# Editing a minibinder against a YdhG-like protein

Lysines and arginines surround a tryptophan at this site on the YdhG-like domain-containing protein from Stappiaceae. A binder therefore faces both a large aromatic ring and flexible, charged side chains that are already comfortable in water. Every structure and binding outcome here was computed, and none was measured.

Target sequence: MDALPPQAAGSLERLRQVILQTVEDDPAISQPIETLKWGEIAFVPTARSGGTTLRIAWKKKKPDFVGLFFHCGTNVSEQIDQFVPKECELDGRRGALFPLAKPLPEAAIKMIAALVLTYRRR

Starting binder: NYVTAEDLDEAASGGGMPSEFDDLSPAQQARKRRGVAEARRIYEANGRVLSEEEMREIVLRAVNQ

The two are predicted to dock like this:
Amino acid sequence: MDALPPQAAGSLERLRQVILQTVEDDPAISQPIETLKWGEIAFVPTARSGGTTLRIAWKKKKPDFVGLFFHCGTNVSEQIDQFVPKECELDGRRGALFPLAKPLPEAAIKMIAALVLTYRRR
Amino acid sequence: NYVTAEDLDEAASGGGMPSEFDDLSPAQQARKRRGVAEARRIYEANGRVLSEEEMREIVLRAVNQ
Repeated sequence: MDALPPQAAGSLERLRQVILQTVEDDPAISQPIETLKWGEIAFVPTARSGGTTLRIAWKKKKPDFVGLFFHCGTNVSEQIDQFVPKECELDGRRGALFPLAKPLPEAAIKMIAALVLTYRRR
Repeated sequence: NYVTAEDLDEAASGGGMPSEFDDLSPAQQARKRRGVAEARRIYEANGRVLSEEEMREIVLRAVNQ
């Protein structure tokens, strides 16, 4: 099924807006290119910002969540465990999942988005 | 869409590709890794050009060997 459930679509759009606000509010983040990778919304940082690609998605295999996804070779998952462990569920080393049934924790999402979009090295 | 070097690096680390590659057995995971390596070789041999569709087909073929 290519269509998103209404609740998932709403949560995904709100997640997108929080990321856009993070970019607006943080001078360390140059405007990323918003595009699709493998059919999922992706924010590709400029070379100037030195970050890595941040994806957002609802995934059919975990239908009760929306997520932020990032390169599993980064230490983002470790930083999530250190600083915001109660705000999301980790998807291995490659994602942070947020239940559709709960309000999005916007402060945590902004922290994670900034980590990814200014990630110094891969 | 076309893949970038970053997309290949992420796939080599086990992420980024569509969810159809999420529930692989350990043997299938090993084959997936070899498929991603083959995709990178083709990418480099072809002037750093590879579509998402081509990469998916290369990797899927490896997984299903």

In the starting model, the 65-residue binder gathered Val3, Met17, Pro18, Glu52 and Met55 around target Trp38. Its Asp7, Glu10, Asp22 and Asp23 formed salt bridges with target Lys37, Arg55, Arg94 and Lys61, respectively. Each round edited the running best, initially this design, and edits were carried forward only if they improved the prediction.

## Round 1: Ser13Arg

Engineered into the running best, Ser13Arg loosened predicted binding. Ser13, in the binder's first helix, had only grazed target His71 and Cys72. The variant could not be placed reliably, but a long cation may have been unwelcome on so basic a surface.

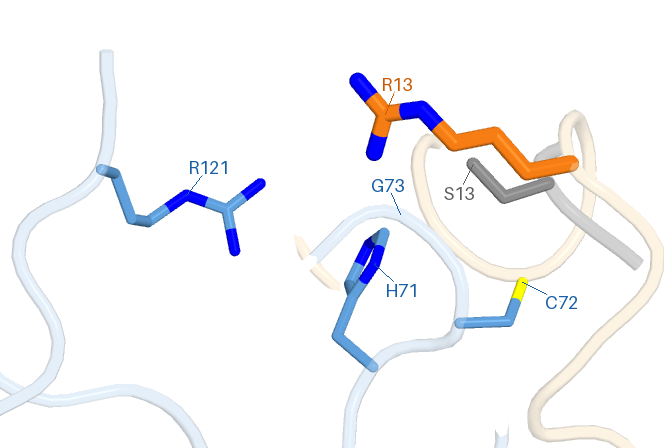
Ser13Arg with target His71, Cys72, Gly73 and Arg121, showing the old side chain in gray, the new in orange and the target's residues in blue. These views use one predicted model apiece and draw its polar contacts as dashes; the discussion ignores those that don't recur across predictions.

## Round 2: Glu10Thr, Ser13Tyr, Pro18Phe, Asp23Met

With Glu10Thr, Ser13Tyr, Pro18Phe and Asp23Met applied, the running best remained the better predicted binder. The edits removed the acids paired with target Arg55 and Lys61 and replaced a loop proline resting on target Trp38. No dependable complex emerged, and no single edit could be blamed.

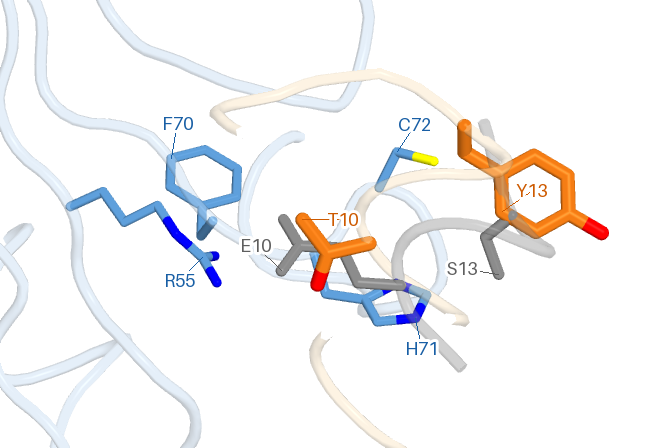
Glu10Thr and Ser13Tyr with target Arg55, Phe70, His71 and Cys72.

## Round 3: Asp22Glu

Asp22Glu yielded a binder predicted to grip about as firmly as the running best. The longer loop acid paired with target Lys59 instead of Arg94, apparently an even trade of salt bridges. The binder kept Asp22.

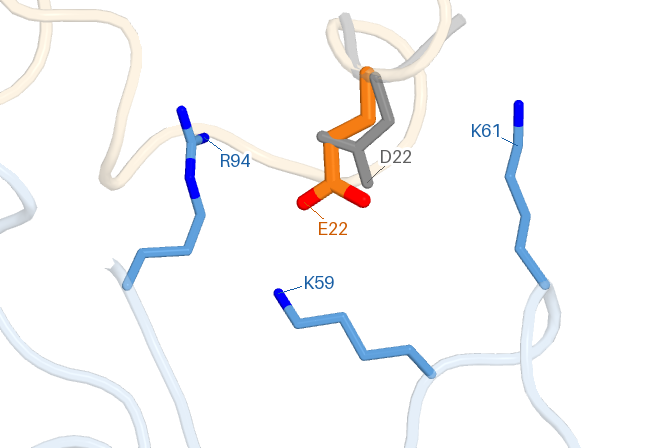
Asp22Glu with target Lys59, Lys61 and Arg94.

## Round 4: Asp7Pro, Asp9Asn, Ser13His, Asp22Glu

The binder bearing Asp7Pro, Asp9Asn, Ser13His and Asp22Glu was predicted to stick far worse than the running best. Its placement was uncertain. Asp7Pro was a plausible cause, though never tested alone, because it removed the salt bridge to target Lys37 and put a helix breaker into the first helix.

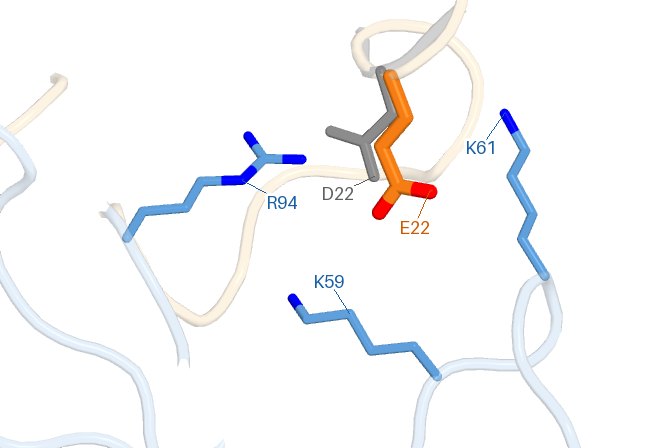
Asp22Glu with target Lys59, Lys61 and Arg94, the variant overlaid on the earlier design's pose.

## Round 5: Met17Val

Introduced into the running best, Met17Val weakened modelled binding. The loop methionine had lain against target Trp38, and the variant had no trustworthy binding geometry. A short, branched valine probably could not follow the ring as a flexible, sulfur-bearing chain could.

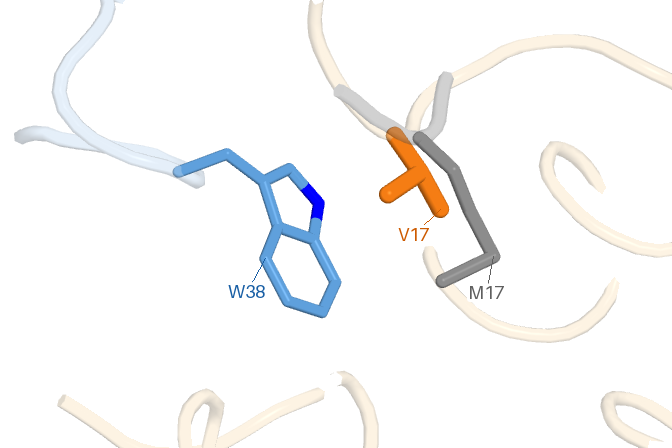
Met17Val with target Trp38.

## Round 6: Asp22Val, Glu52Pro

Once Asp22Val and Glu52Pro went in, the running best was by far the better predicted binder. Binder Asp22 had paired with target Arg94, while Glu52, in the third helix, had leaned on target Trp38 and hydrogen-bonded to its backbone. Losing either acid, or distorting the helix with proline, might have been responsible, but the model was too uncertain to say.

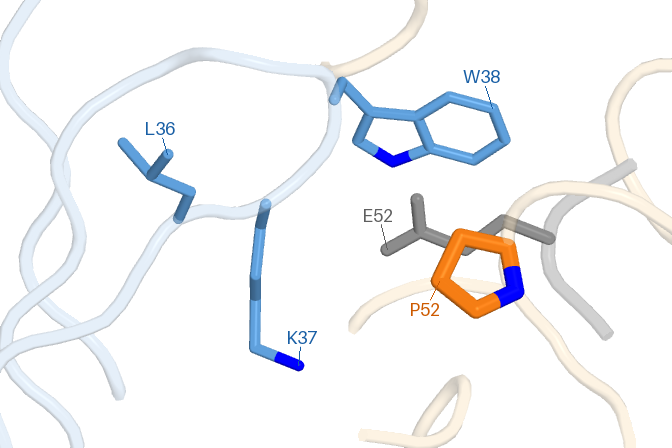
Glu52Pro with target Leu36, Lys37 and Trp38.

## Round 7: Ser19Asp, Arg56Tyr

Ser19Asp and Arg56Tyr yielded a binder computed to grip more firmly than the running best, and both were carried forward. In the binder's loop, Asp19 kept the backbone hydrogen bond to target Lys61 and also settled against that lysine. Tyr56, like the arginine before it, only brushed target Trp38, and binder Gly16 lost its backbone hydrogen bond to that tryptophan. Both edits made the binder more negative, which may have suited the basic site, but their shares were not separated.

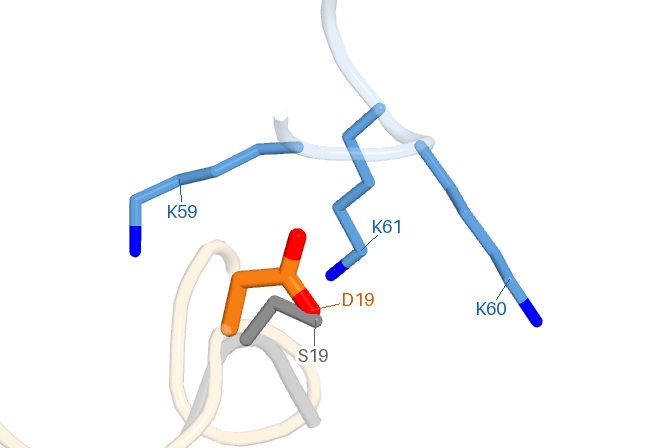
Ser19Asp with target Lys59, Lys60 and Lys61.

## Round 8: Asp7Asn, Asp9Ala, Glu52Leu, Tyr56Phe

The binder bearing Asp7Asn, Asp9Ala, Glu52Leu and Tyr56Phe was expected to stick far worse than the running best. No reliable arrangement was found. Three acids disappeared together, including the partner of target Lys37 and the side chain bonded to the backbone of target Trp38, so lost polar pairing was a likely cause.

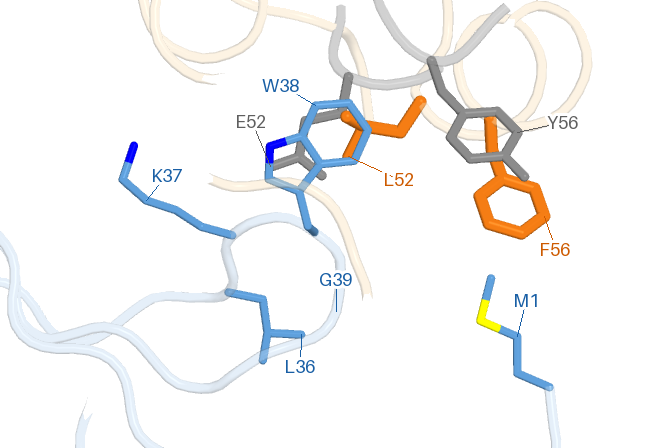
Glu52Leu and Tyr56Phe with target Leu36, Lys37, Trp38 and Gly39.

## Round 9: Asn1Gln, Asp9Glu, Ser13Ala, Gln29Leu

Engineered into the running best, Asn1Gln, Asp9Glu, Ser13Ala and Gln29Leu tightened predicted binding, and all were kept. The contacts did not explain the gain. Binder Gln1 gave up a hydrogen bond to the backbone of target Leu36, Glu9 and Ala13 only skimmed the region around target His71, and Leu29, in the second helix, made no lasting contact. Glutamate and alanine favor helices more than aspartate and serine do, so the first helix may have become steadier.

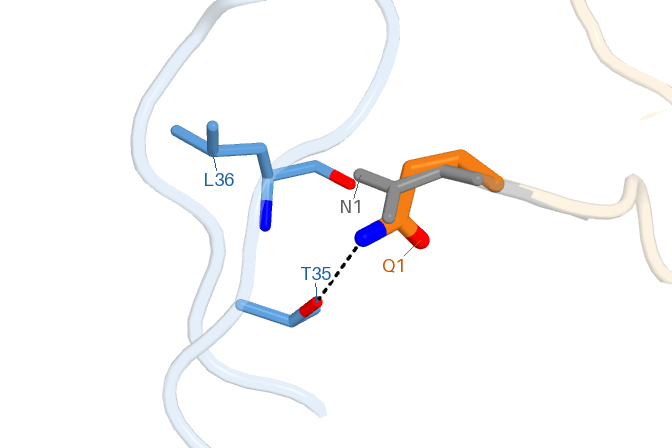
Asn1Gln with target Thr35 and Leu36.

## Round 10: Gln1Asn, Glu10Leu, Met17Thr, Asp22Glu

With Gln1Asn, Glu10Leu, Met17Thr and Asp22Glu applied, the running best stayed far ahead in computed binding. Binder Leu10 still rested on target His71 but could not pair with target Arg55. Binder Thr17 scarcely reached target Trp38, and Val3 lost its packing there too. Asn1 regained its bond to target Leu36 and Glu22 still paired with target Arg94, apparently too little to compensate.

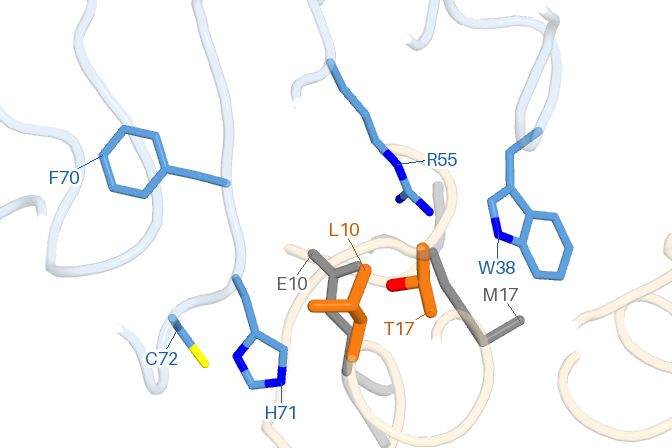
Glu10Leu and Met17Thr with target Trp38, Arg55 and His71.

## Round 11: Asp22Gln

Asp22Gln yielded a binder predicted to grip more firmly, and it became the running best. Asp22 had made a salt bridge to target Arg94 and a backbone hydrogen bond to target Lys61, whereas glutamine hardly met either. Binder Asp19, however, gained salt bridges with target Lys59 and Arg94. Neutralizing one loop acid may have freed these partners for a better-placed neighbor.

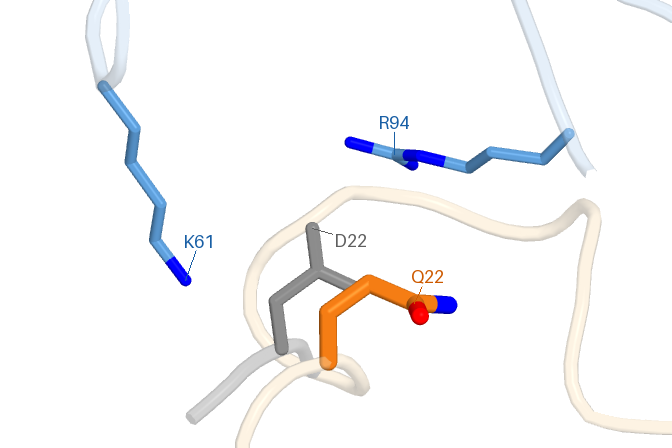
Asp22Gln with target Lys61 and Arg94.

## Round 12: Gly16Asp

The binder bearing Gly16Asp was modelled as sticking far worse than the running best. Glycine had only grazed target Arg55. Aspartate formed salt bridges with target Arg55 and Lys59 but also sat close to target Glu40. That repulsion, or the loss of glycine's backbone freedom in the loop, may have outweighed the new pairs.

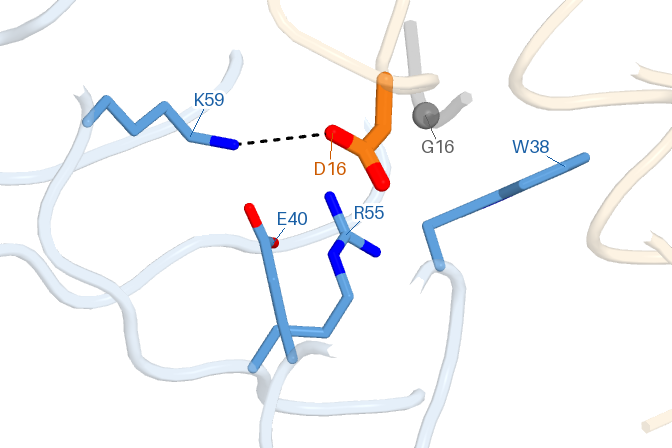
Gly16Asp with target Trp38, Glu40, Arg55 and Lys59.

## Round 13: Ala13Asn, Met17Val

Built into the running best, Ala13Asn and Met17Val greatly loosened predicted binding. The contacts revealed little: binder Asn13 stayed marginal beside target His71 and Cys72, and Val17 still lay against target Trp38. Round 5 cast suspicion on valine, although asparagine is also a poorer helix former than alanine.

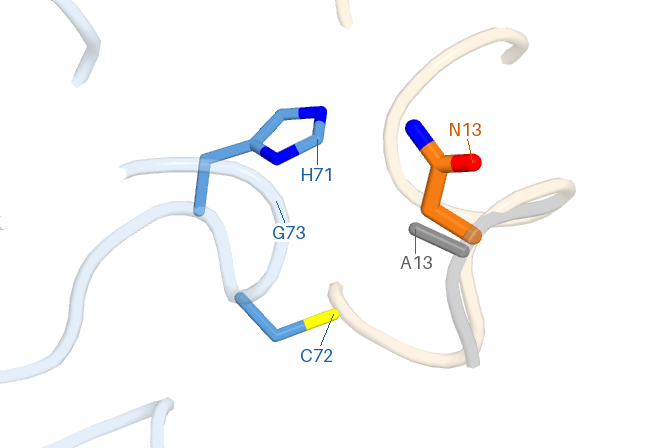
Ala13Asn with target His71, Cys72 and Gly73.

## Round 14: Glu52Asp

When Glu52Asp went ahead, the running best remained the better predicted binder. The shorter acid kept its packing and hydrogen bonding with target Trp38 but no longer lay along target Lys37. New contacts from binder Gln1 and Tyr2 to target Leu36 and Lys37 did not make up the difference, suggesting that glutamate's reach mattered.

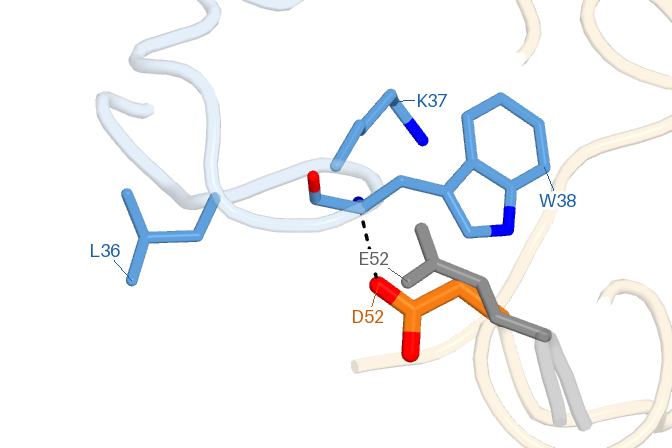
Glu52Asp with target Leu36, Lys37 and Trp38.

## Round 15: Glu9Gln, Glu52Met

Glu9Gln and Glu52Met yielded a binder expected to grip far less firmly than the running best. Binder Glu9 had by now joined Glu6 in pairing with target Arg121, and both salt bridges vanished. Met52 preserved packing against target Lys37 and Trp38 but lost the hydrogen bond to the latter's backbone, while binder Val3 lost its hold on that tryptophan. Either edit could have driven the decline.

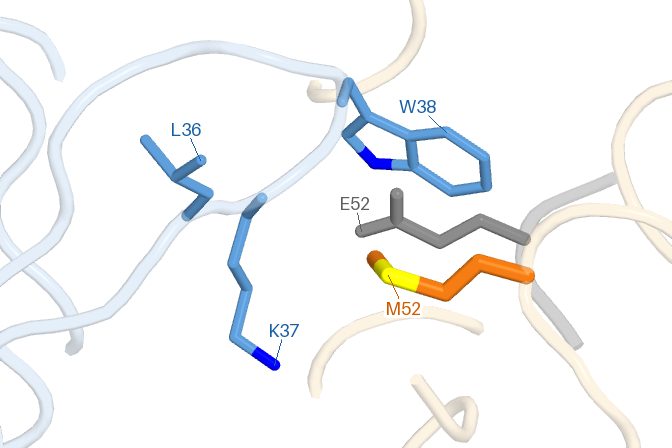
Glu52Met with target Leu36, Lys37 and Trp38.

## Round 16: Met17Val

The binder bearing Met17Val, now on the updated background, was predicted to stick far worse than the running best. Valine still rested on target Trp38, and binder Gly16 regained its backbone hydrogen bond there, so the contacts alone did not explain the loss. As in round 5, methionine's length and polarizable sulfur may have fitted the ring better.

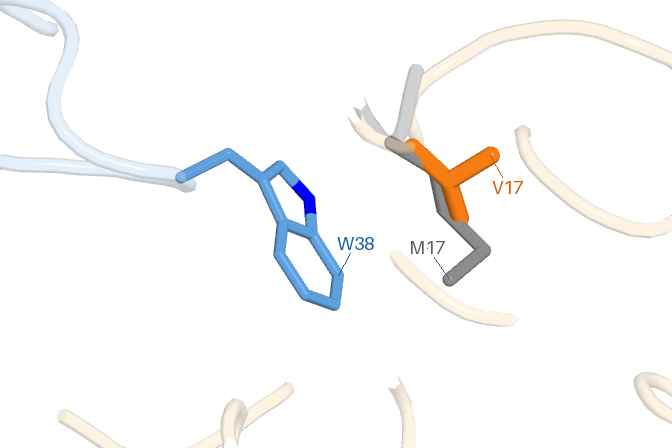
Met17Val with target Trp38.

## The resulting design

The overall best came from round 11 and was predicted to bind far better than the start, with a confidently modelled interface. It carried Asn1Gln, Asp9Glu, Ser13Ala, Ser19Asp, Asp22Gln, Gln29Leu and Arg56Tyr.

Final binder: QYVTAEDLEEAAAGGGMPDEFQDLSPAQLARKRRGVAEARRIYEANGRVLSEEEMYEIVLRAVNQ

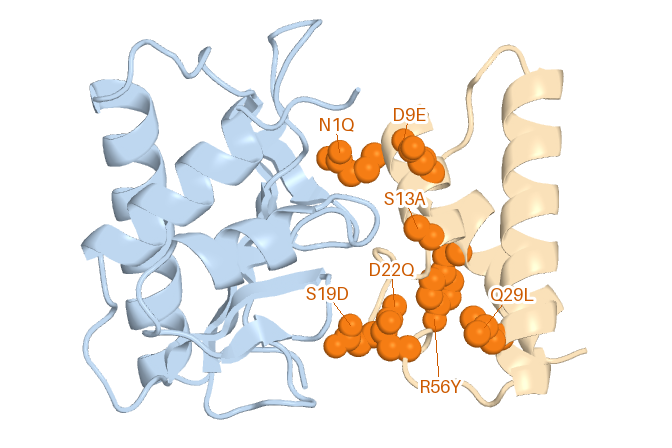
The final complex, with the target pale blue, the binder pale orange and side chains that differ from the start as orange spheres.

## What this target wants from a binder

The predictions favored surrounding target Trp38 with binder Val3, Met17, Pro18, Glu52 and Met55. Single edits supported long side chains at two of these positions: methionine over valine at 17, and glutamate over aspartate at 52, where it combined packing with a hydrogen bond to the target's backbone.

Around that center, they favored well-placed binder acids: Glu6 and Glu9 at target Arg121, Asp7 at target Lys37, Glu10 at target Arg55, Asp19 at target Lys59 and Arg94, and Asp23 at target Lys61. Support for these came from contacts and combined edits. With Asp19 present, neutral glutamine was preferred to aspartate at binder position 22.

The predictions argued against aspartate in place of binder Gly16, near target Glu40, and against arginine at binder position 13, where the best design carried a small alanine. Helical prolines and the removal of several acids at once were also disfavored, though tested only in combinations.